User: The surface this nanobody covers takes in a tryptophan-bearing loop, one face of a helix and a neighboring strand. It belongs to an alpha/beta fold superfamily hydrolase from Pseudomonadota.

Target: MNKPQPHHLVIFSHGKESGPWGGKITRLAEVASTCGCDILSVDYQGMESAEQRITTCLDSIPEISGKLILVGSSMGAYVSIEVSQQVNPAGLFLLAPALGIPGYPNPSPKAVATSISVSHGWHDELIPAQVATNWAREHNATCHLYNDDHRLLNVIDQICVEFRYFLDSLLAV

Starting nanobody: QVQLQESGGGLVQAGGSLRLSCAASGSSISNDAVGWYRQAPGKQREFVAISLGESGAAAGSVKGRFTISRDNAKNTVYLQMNSLEPEDTAVYYCNVYRDNRNYWGQGTQVTVSA

Folding the sequences together gives this model.
């Protein structure tokens, strides 16, 4: 294969209380890089509203020649879902999505993506697992439930394995 | 508190190379995400490259031309910049992300002439 490879891009959106290079994003960014993707981790620190973060993500998306994948954790997963409606990414990979939260613009936002994956903890005390599984079923998403809490830190190795499979399937020539 | 000092910037002709250094003091950066960002006049600061443990990643616009590396014994991160283009002209900043905070150096100017 001697022709130029497409430039696939993975955009990471961190949660409300974290930043662009927290441990989970750092691990997932390494997976994306080893799969040959370009990466961008948007820094939302200091932006309290979901609406501001959505606008910031949209403004950060460069022109690309390949497939777009959005990855988000908690509030960042909510942002990724809302952004998906305007950009129709090839993939949406969500960790503990912030669904059913009072005060967010849409407690059950609609996703638009070719493939959707949700990772969630059984013991998530912020977002009940049933909220996530119901949302995943409504979107025909793959849903991975783990013996973990909202942070998903104990299962990050397993999530990285699933993310690699997710990317490999989307990026197959 | 960690303090960062960039060096290695300057004027170079298109097609040339530069190596930027980010020397950290005050504490070790061996366990931190350490990266490079740049800001051209009138533009937003943009991501260039990040060191991810023993590997790294670069922005699509510089992939294949720029390589990030680190020397933990010297508490220093490097950005090797090859095949420079006028569009690479910017102030380059070193960044350490630690405990949900960004620590920035003062920046080093890179100017690429046609």
């Amino acid at each position: 294969m001697n022709k130029p490879q497409p430039h696939h891009l993975v955009i990471f959106s961190h949660g409300k209380e974290s930043g662009p290079w927290g441990g989970k994003i750092t691990r997932l960014a390494e997976v994306a890089s080893t799969c040959g993707c370009d990466i961008l981790s948007v820094d939302y620190q200091g932006m309290e509203s979901a609406e501001q973060r959505i606008t910031t993500c949209l403004d950060s998306i460069p022109e690309i020649s390949g497939k777009l994948i959005l990855v988000g954790s908690s509030m960042g997963a909510y942002v990724s879902i809302e952004v998906s409606q305007q950009v129709n990414p090839a993939g949406l990979f969500l960790l503990a999505p912030a669904l059913g939260i009072p005060g967010y613009p849409n407690p059950s936002p609609k996703a638009v993506a070719t493939s959707i994956s949700v990772s969630h903890g059984w013991h998530d005390e912020l977002i009940p697992a049933q909220v996530a599984t119901n949302w995943a079923r409504e979107h025909n998403a793959t849903c991975h439930l783990y013996n973990d809490d909202h942070r998903l830190l104990n299962v990050i190795d397993q999530i990285c394995v699933e993310f690699r499979y997710f990317l490999d399937s989307l990026l197959a020539v | 508190q960690v303090q960062l000092q960039e060096s290695g910037g300057g004027l170079v002709q298109a097609g040339g190379s530069l190596r930027l250094s980010c020397a950290a003091s005050g504490s070790s950066i061996s366990n931190d995400a350490v990266g490079w960002y740049r800001q051209a006049p009138g533009k937003q600061r943009e991501f260039v490259a990040i060191s991810l443990g023993e590997s790294g990643a670069a922005a699509g616009s510089v992939k294949g031309r720029f390589t990030i590396s680190r020397d933990n014994a010297k508490n220093t991160v490097y950005l090797q910049m090859n095949s420079l283009e006028p569009e690479d002209t910017a102030v380059y900043y070193c960044n350490v992300y630690r405990d949900n905070r960004n620590y920035w150096g003062q920046g080093t100017q890179v100017t690429v002439s046609a």

How do they meet?

Expert: All structures and outcomes here are computed predictions rather than measurements. Numbering runs sequentially along each chain, not by an antibody scheme. The binder's Ala33, Tyr37, Phe47, Ile50, Leu52 and Tyr97 surround target Trp21. CDR2 reaches the target's helix and strand, while CDR3 lies along the tryptophan's loop. Each variant is compared with the template, the best design so far.

User: Suppose the binder carries Glu54Arg + Ala57Val. Does it become a poorer binder?

Expert: Yes, a poorer one in the prediction. CDR2 position 54 has no steady target contact with either charge. Val57 keeps alanine's contact with target Ile39 and adds Ser33. These contacts don't explain the decline, and neither mutation can be blamed alone.

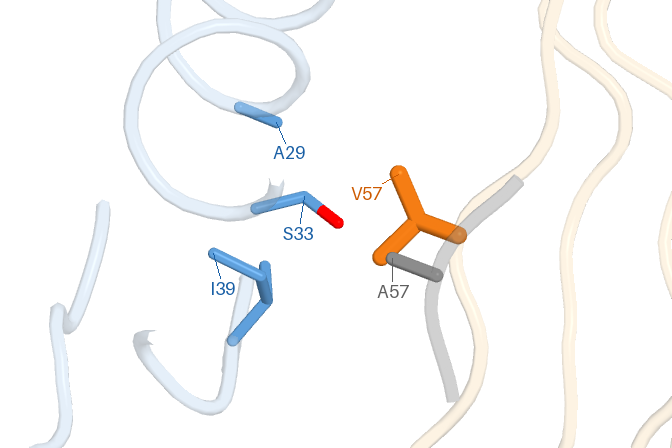
Ala57Val near target Ala29, Ser33 and Ile39, with the old side chain gray, the new one orange and target residues blue. Only one of the repeated predictions is pictured each time, with dashes for its possible hydrogen bonds; some don't hold up in repeat predictions, and the text doesn't count them.

User: True or false: Glu54Arg + Ser55Ala boosts affinity.

Expert: False; predicted affinity goes down. In CDR2, Ala55 still touches target Glu30 but lacks the hydroxyl that hydrogen-bonds to it. In CDR3, Asn100 loses target Ser18 and Asn102 its bond to Asp43. The missing bonds may matter, though Arg54, again without steady contact, could contribute.

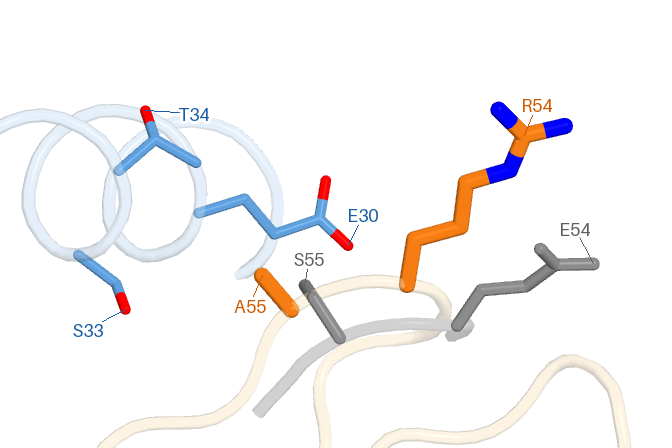
Ser55Ala + Glu54Arg near target Glu30, Ser33 and Thr34.

User: Say what Leu52Phe does to the interaction.

Expert: Nothing notable; the modelled interaction holds. The larger CDR2 side chain keeps target Trp21, Ala29 and Glu30 and adds Thr26 and Ile39, while binder Tyr97 gains Gly22. However, binder Ala33 loses Trp21 and Asn100 loses Ser18, so the changes may cancel. The starting design remains the template.

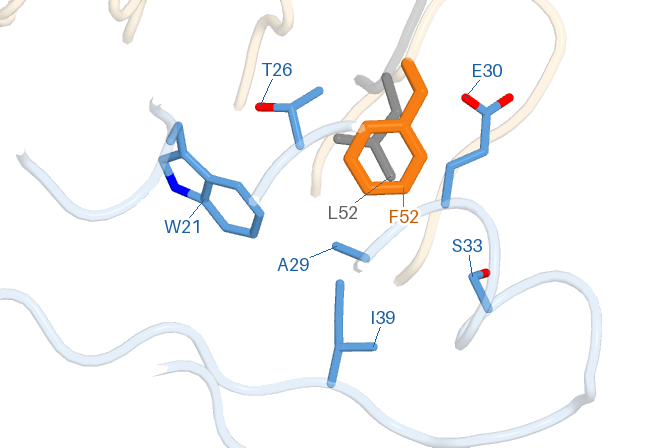
Leu52Phe among target Trp21, Thr26, Ala29, Glu30 and Ile39.

User: Suppose Ala57Ile is present. Is the binder poorer?

Expert: No, it is predicted to be far better. Alanine touches only target Ile39, whereas isoleucine spans from that strand residue to Ala29 and Ser33 on the helix. Framework Phe47 also gains Ile39, although Leu52 gives up Ala29. The branched hydrocarbon probably fills space that alanine leaves empty. This variant becomes the template.

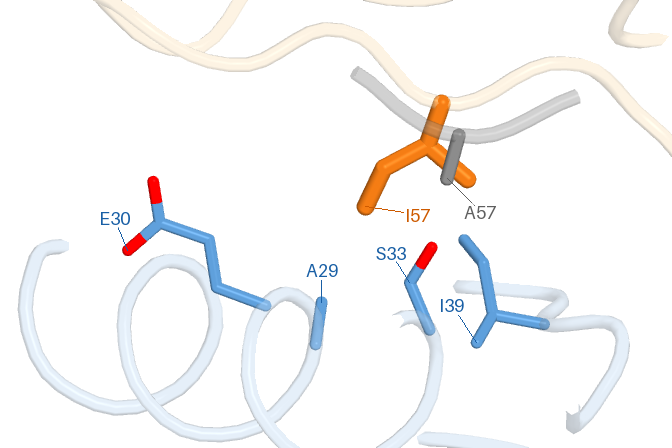
Ala57Ile beside target Ala29, Ser33 and Ile39.

User: True or false: Ile57Leu raises affinity.

Expert: False; computed affinity falls sharply. Leucine keeps target Ala29 and Ile39 but loses Ser33. It is isoleucine's isomer, branching farther from the backbone, so this spot seems to depend on shape as well as hydrophobicity.

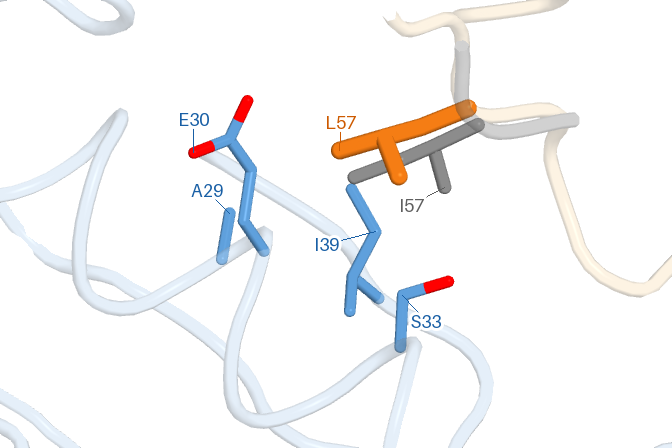
Ile57Leu beside target Ala29, Ser33 and Ile39.

User: What does Ile57His + Arg101Leu do to the interaction?

Expert: It loosens it in the model. His57 hydrogen-bonds to target Ser33 and still meets Ile39, but loses Ala29, and binder Phe47 loses Ile39. In CDR3, Arg101 only grazes target Gln45, and leucine makes no steady contact. A flat polar ring may fit less well than isoleucine, but the mutations aren't separated.

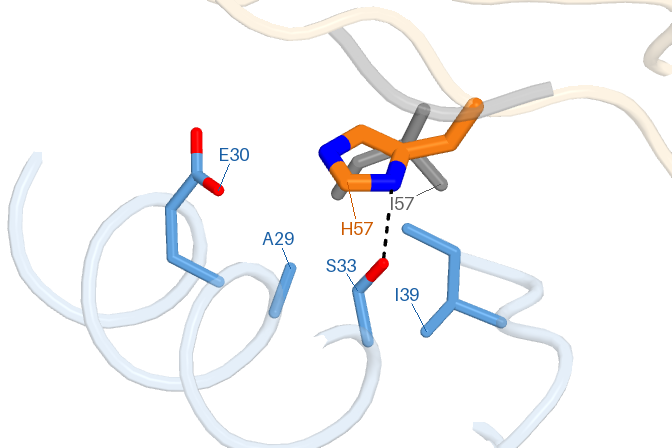
Ile57His beside target Ala29, Ser33 and Ile39.

User: Suppose the binder has Ala33Pro + Ala58Pro. Does it bind more poorly?

Expert: No, the prediction is better binding. Pro33 in CDR1 rests against target Trp21 as alanine does, and CDR2 position 58 has no steady contact either way. Binder Ser55 now nestles against Glu30, while Phe47 loses Ile39. Proline restricts the backbone and may steady the loops, though neither mutation can take the credit alone. Both join Ile57 in the template.

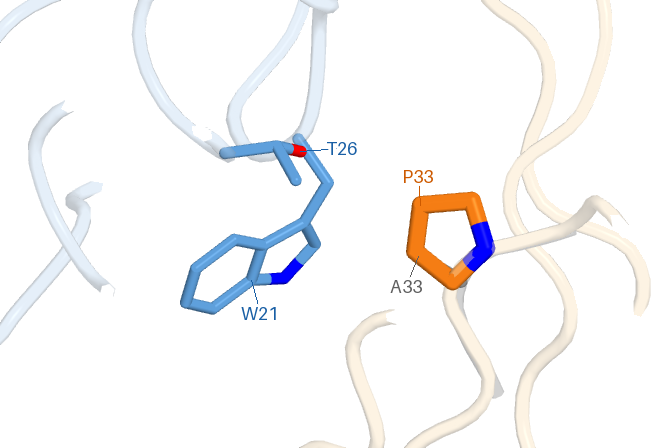
Ala33Pro near target Trp21 and Thr26.

User: True or false: Tyr97Pro improves affinity.

Expert: False; expected affinity drops steeply. Tyr97 in CDR3 lies across target Gly19, Pro20 and Trp21 and hydrogen-bonds to the Gly19 backbone. Proline retains only Trp21, apparently too short to cover the loop. Binder Phe47 regains Ile39, but Asn100 loses Ser18 and Ser55 fits less closely against Glu30.

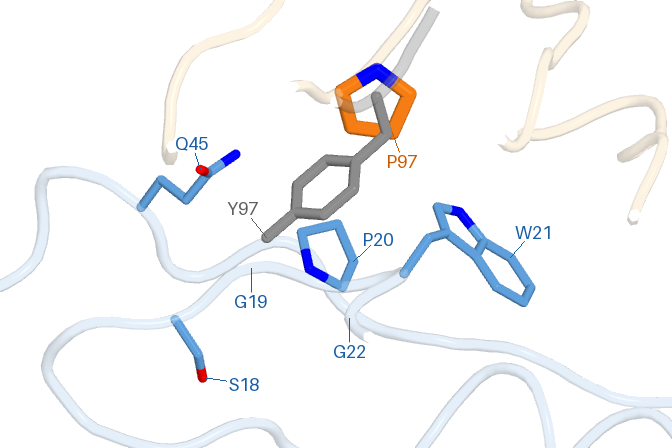
Tyr97Pro beside target Gly19, Pro20 and Trp21.

User: Say what Ser55Gly + Tyr97Gln does.

Expert: It greatly loosens the predicted interaction. Gly55, with no side chain, gives up target Glu30. Gln97 reaches Gly19 and Pro20 but loses Trp21 and the backbone hydrogen bond. Either loss could be responsible.

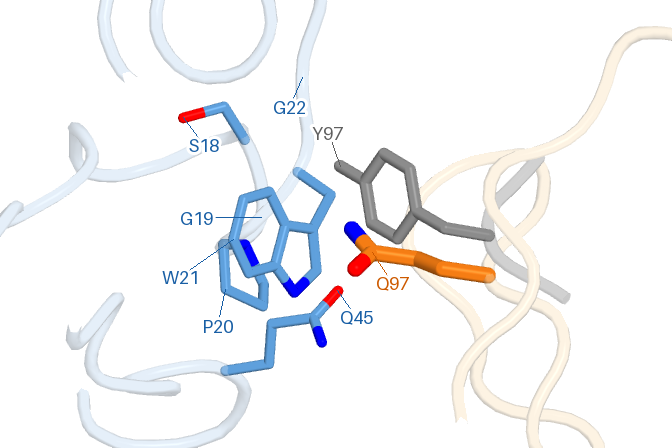
Tyr97Gln beside target Gly19, Pro20 and Trp21.

User: Suppose Leu52Val + Ser55Phe is present. Is this a poorer binder?

Expert: Yes, far poorer by the model. In this template, Leu52 touches target Trp21, Thr26 and Glu30; the shorter valine keeps only Thr26. Phe55 leans on Glu30 and Thr34 but cannot hydrogen-bond to the carboxylate. Binder Phe47 regains Ile39. Lost reach and the lost bond are both plausible causes.

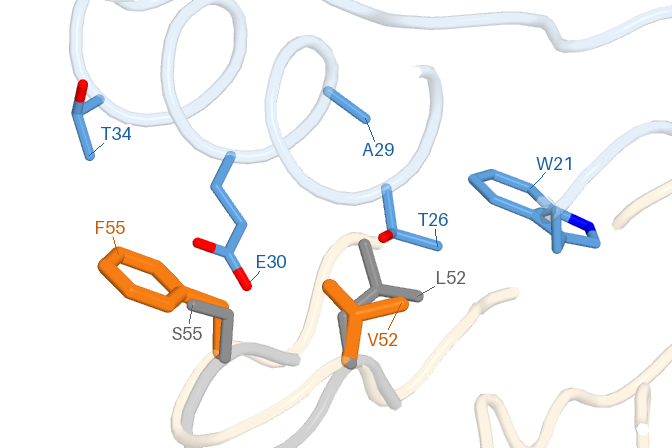
Leu52Val + Ser55Phe near target Trp21, Thr26, Glu30 and Thr34.

User: True or false: Leu52Gln strengthens binding.

Expert: False; predicted binding is much weaker. The model cannot place this binder reliably, so there are no new contacts to read. Since phenylalanine is tolerated here, a polar amide beside target Trp21 seems a likelier problem than size.

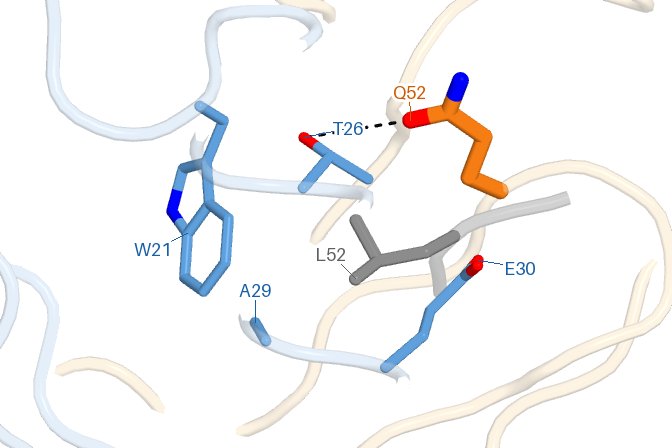
Leu52Gln with target Trp21, Thr26, Ala29 and Glu30.

User: What does Ile50Thr do to the interaction?

Expert: It is predicted to loosen it greatly, again leaving the binder's position uncertain. Ile50 in CDR2 presses against target Trp21. Threonine is also branched but smaller and polar, so it probably makes a worse wall for the indole ring.

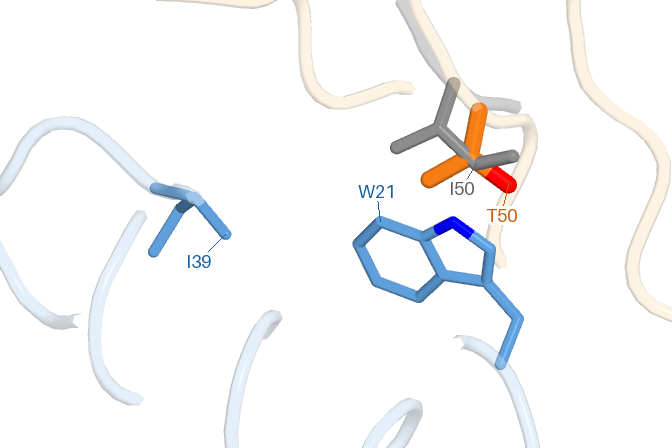
Ile50Thr with target Trp21 and Ile39.

User: Suppose the binder carries Ser55Asn + Asn102Tyr. Is it poorer?

Expert: Yes, much poorer as computed. Asn55 keeps the hydrogen bond to target Glu30 but not serine's close fit. Tyr102 trades asparagine's hydrogen bonds to target Asp43 and Gln45 for contact with Pro20 and Trp21. That exchange may be costly, though its share is unknown.

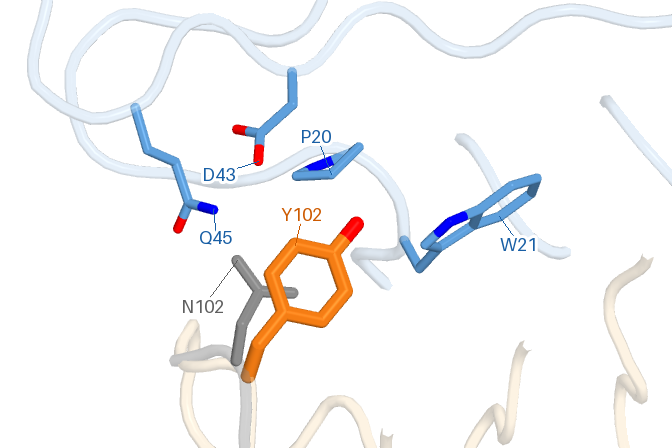
Asn102Tyr near target Pro20, Trp21, Asp43 and Gln45.

User: True or false: Tyr97Asp boosts affinity.

Expert: False; modelled affinity goes far down. Aspartate touches target Trp21 and hydrogen-bonds to its backbone, but leaves Gly19 and Pro20, and binder Ser55 sits less snugly against Glu30. A short, charged group seems a poor substitute for a broad ring.

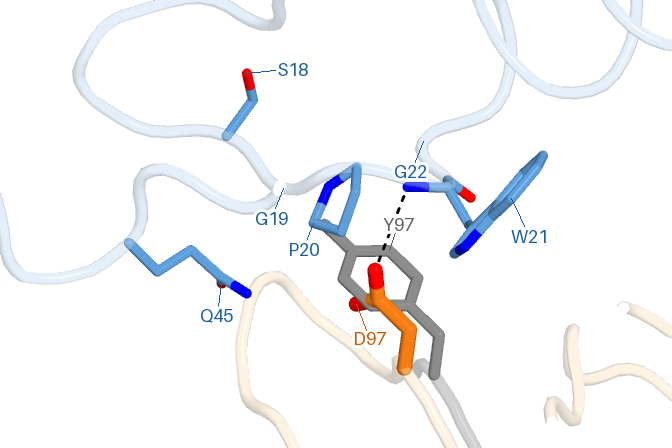
Tyr97Asp beside target Gly19, Pro20 and Trp21.

User: Say what Tyr97Glu does.

Expert: It markedly loosens the computed interaction. Glutamate touches target Gly19 and Trp21 and hydrogen-bonds to the backbone of both, yet misses Pro20. Binder Asn102 loses its bond to Asp43, and Ser55 its close fit with Glu30. Backbone bonds apparently cannot repay the loss of the ring and the cost of stripping water from a charge.

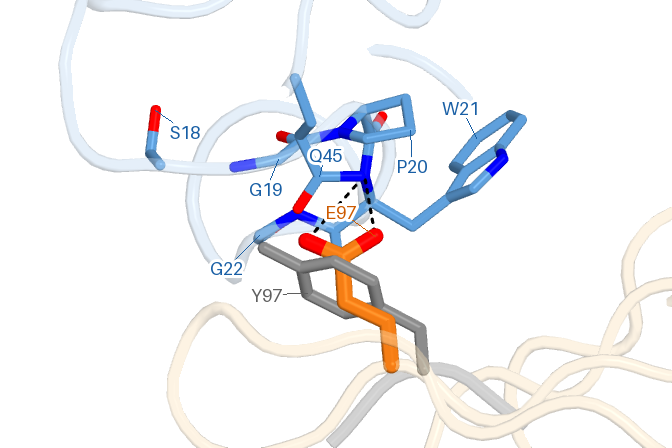
Tyr97Glu beside target Gly19, Pro20 and Trp21.

User: Suppose Ile57Tyr + Tyr97Thr is present. Does binding suffer?

Expert: Yes, severely in the prediction. Tyr57 keeps target Ser33 and Ile39 and extends to Glu30, which binder Leu52 and Ser55 both lose. Thr97 retains only Trp21, while binder Phe47 gains Leu40. Tyr57 may crowd its neighbors, but the missing ring at 97 could be enough.

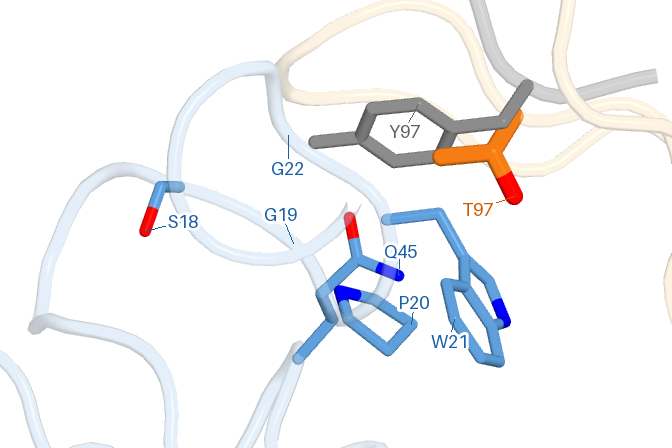
Tyr97Thr beside target Gly19, Pro20 and Trp21.

User: Which design is best overall, and what does this target want?

Expert: The best carries Ala33Pro + Ala57Ile + Ala58Pro. It is predicted to bind far better than the start, with a confidently modelled interface.

Final nanobody: QVQLQESGGGLVQAGGSLRLSCAASGSSISNDPVGWYRQAPGKQREFVAISLGESGIPAGSVKGRFTISRDNAKNTVYLQMNSLEPEDTAVYYCNVYRDNRNYWGQGTQVTVSA

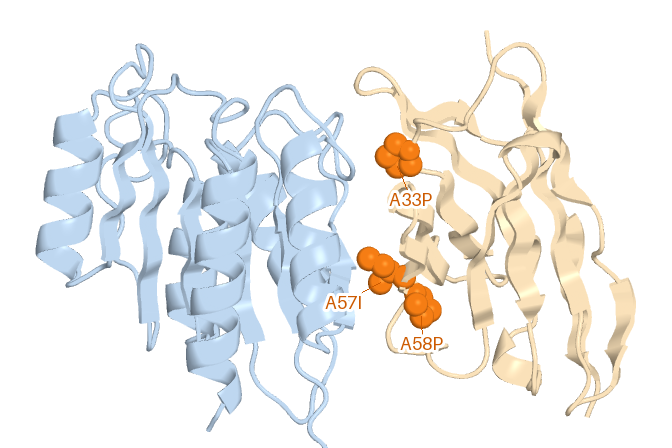
The final complex, with the target pale blue, the binder pale orange and the side chains that differ from the start as orange spheres.

The predictions favor a largely nonpolar enclosure for target Trp21, with isoleucine at binder position 50 and a sizeable hydrophobe at 52, where leucine serves and phenylalanine does about as well in the starting design. Framework Phe47 and Tyr37, which hydrogen-bonds to the tryptophan, also line it but are never varied. The models favor tyrosine at 97 to cover target Gly19 through Trp21, isoleucine at 57 to bridge target Ser33 and Ile39, and prolines at 33 and 58 as a pair.

Around this core, the best design keeps polar partners: binder Ser55 with target Glu30, Lys63 with Asp38 in a salt bridge, Asn100 with the Glu17 backbone and Gln45, and Asn102 with Asp43 and Gln45. The case for each is less certain, since none is changed alone.

The predictions argue against threonine at 50, glutamine at 52, leucine at 57, and proline or an acid at 97. They give no reason to trade a well-fitting hydrophobic or aromatic side chain for an extra hydrogen bond.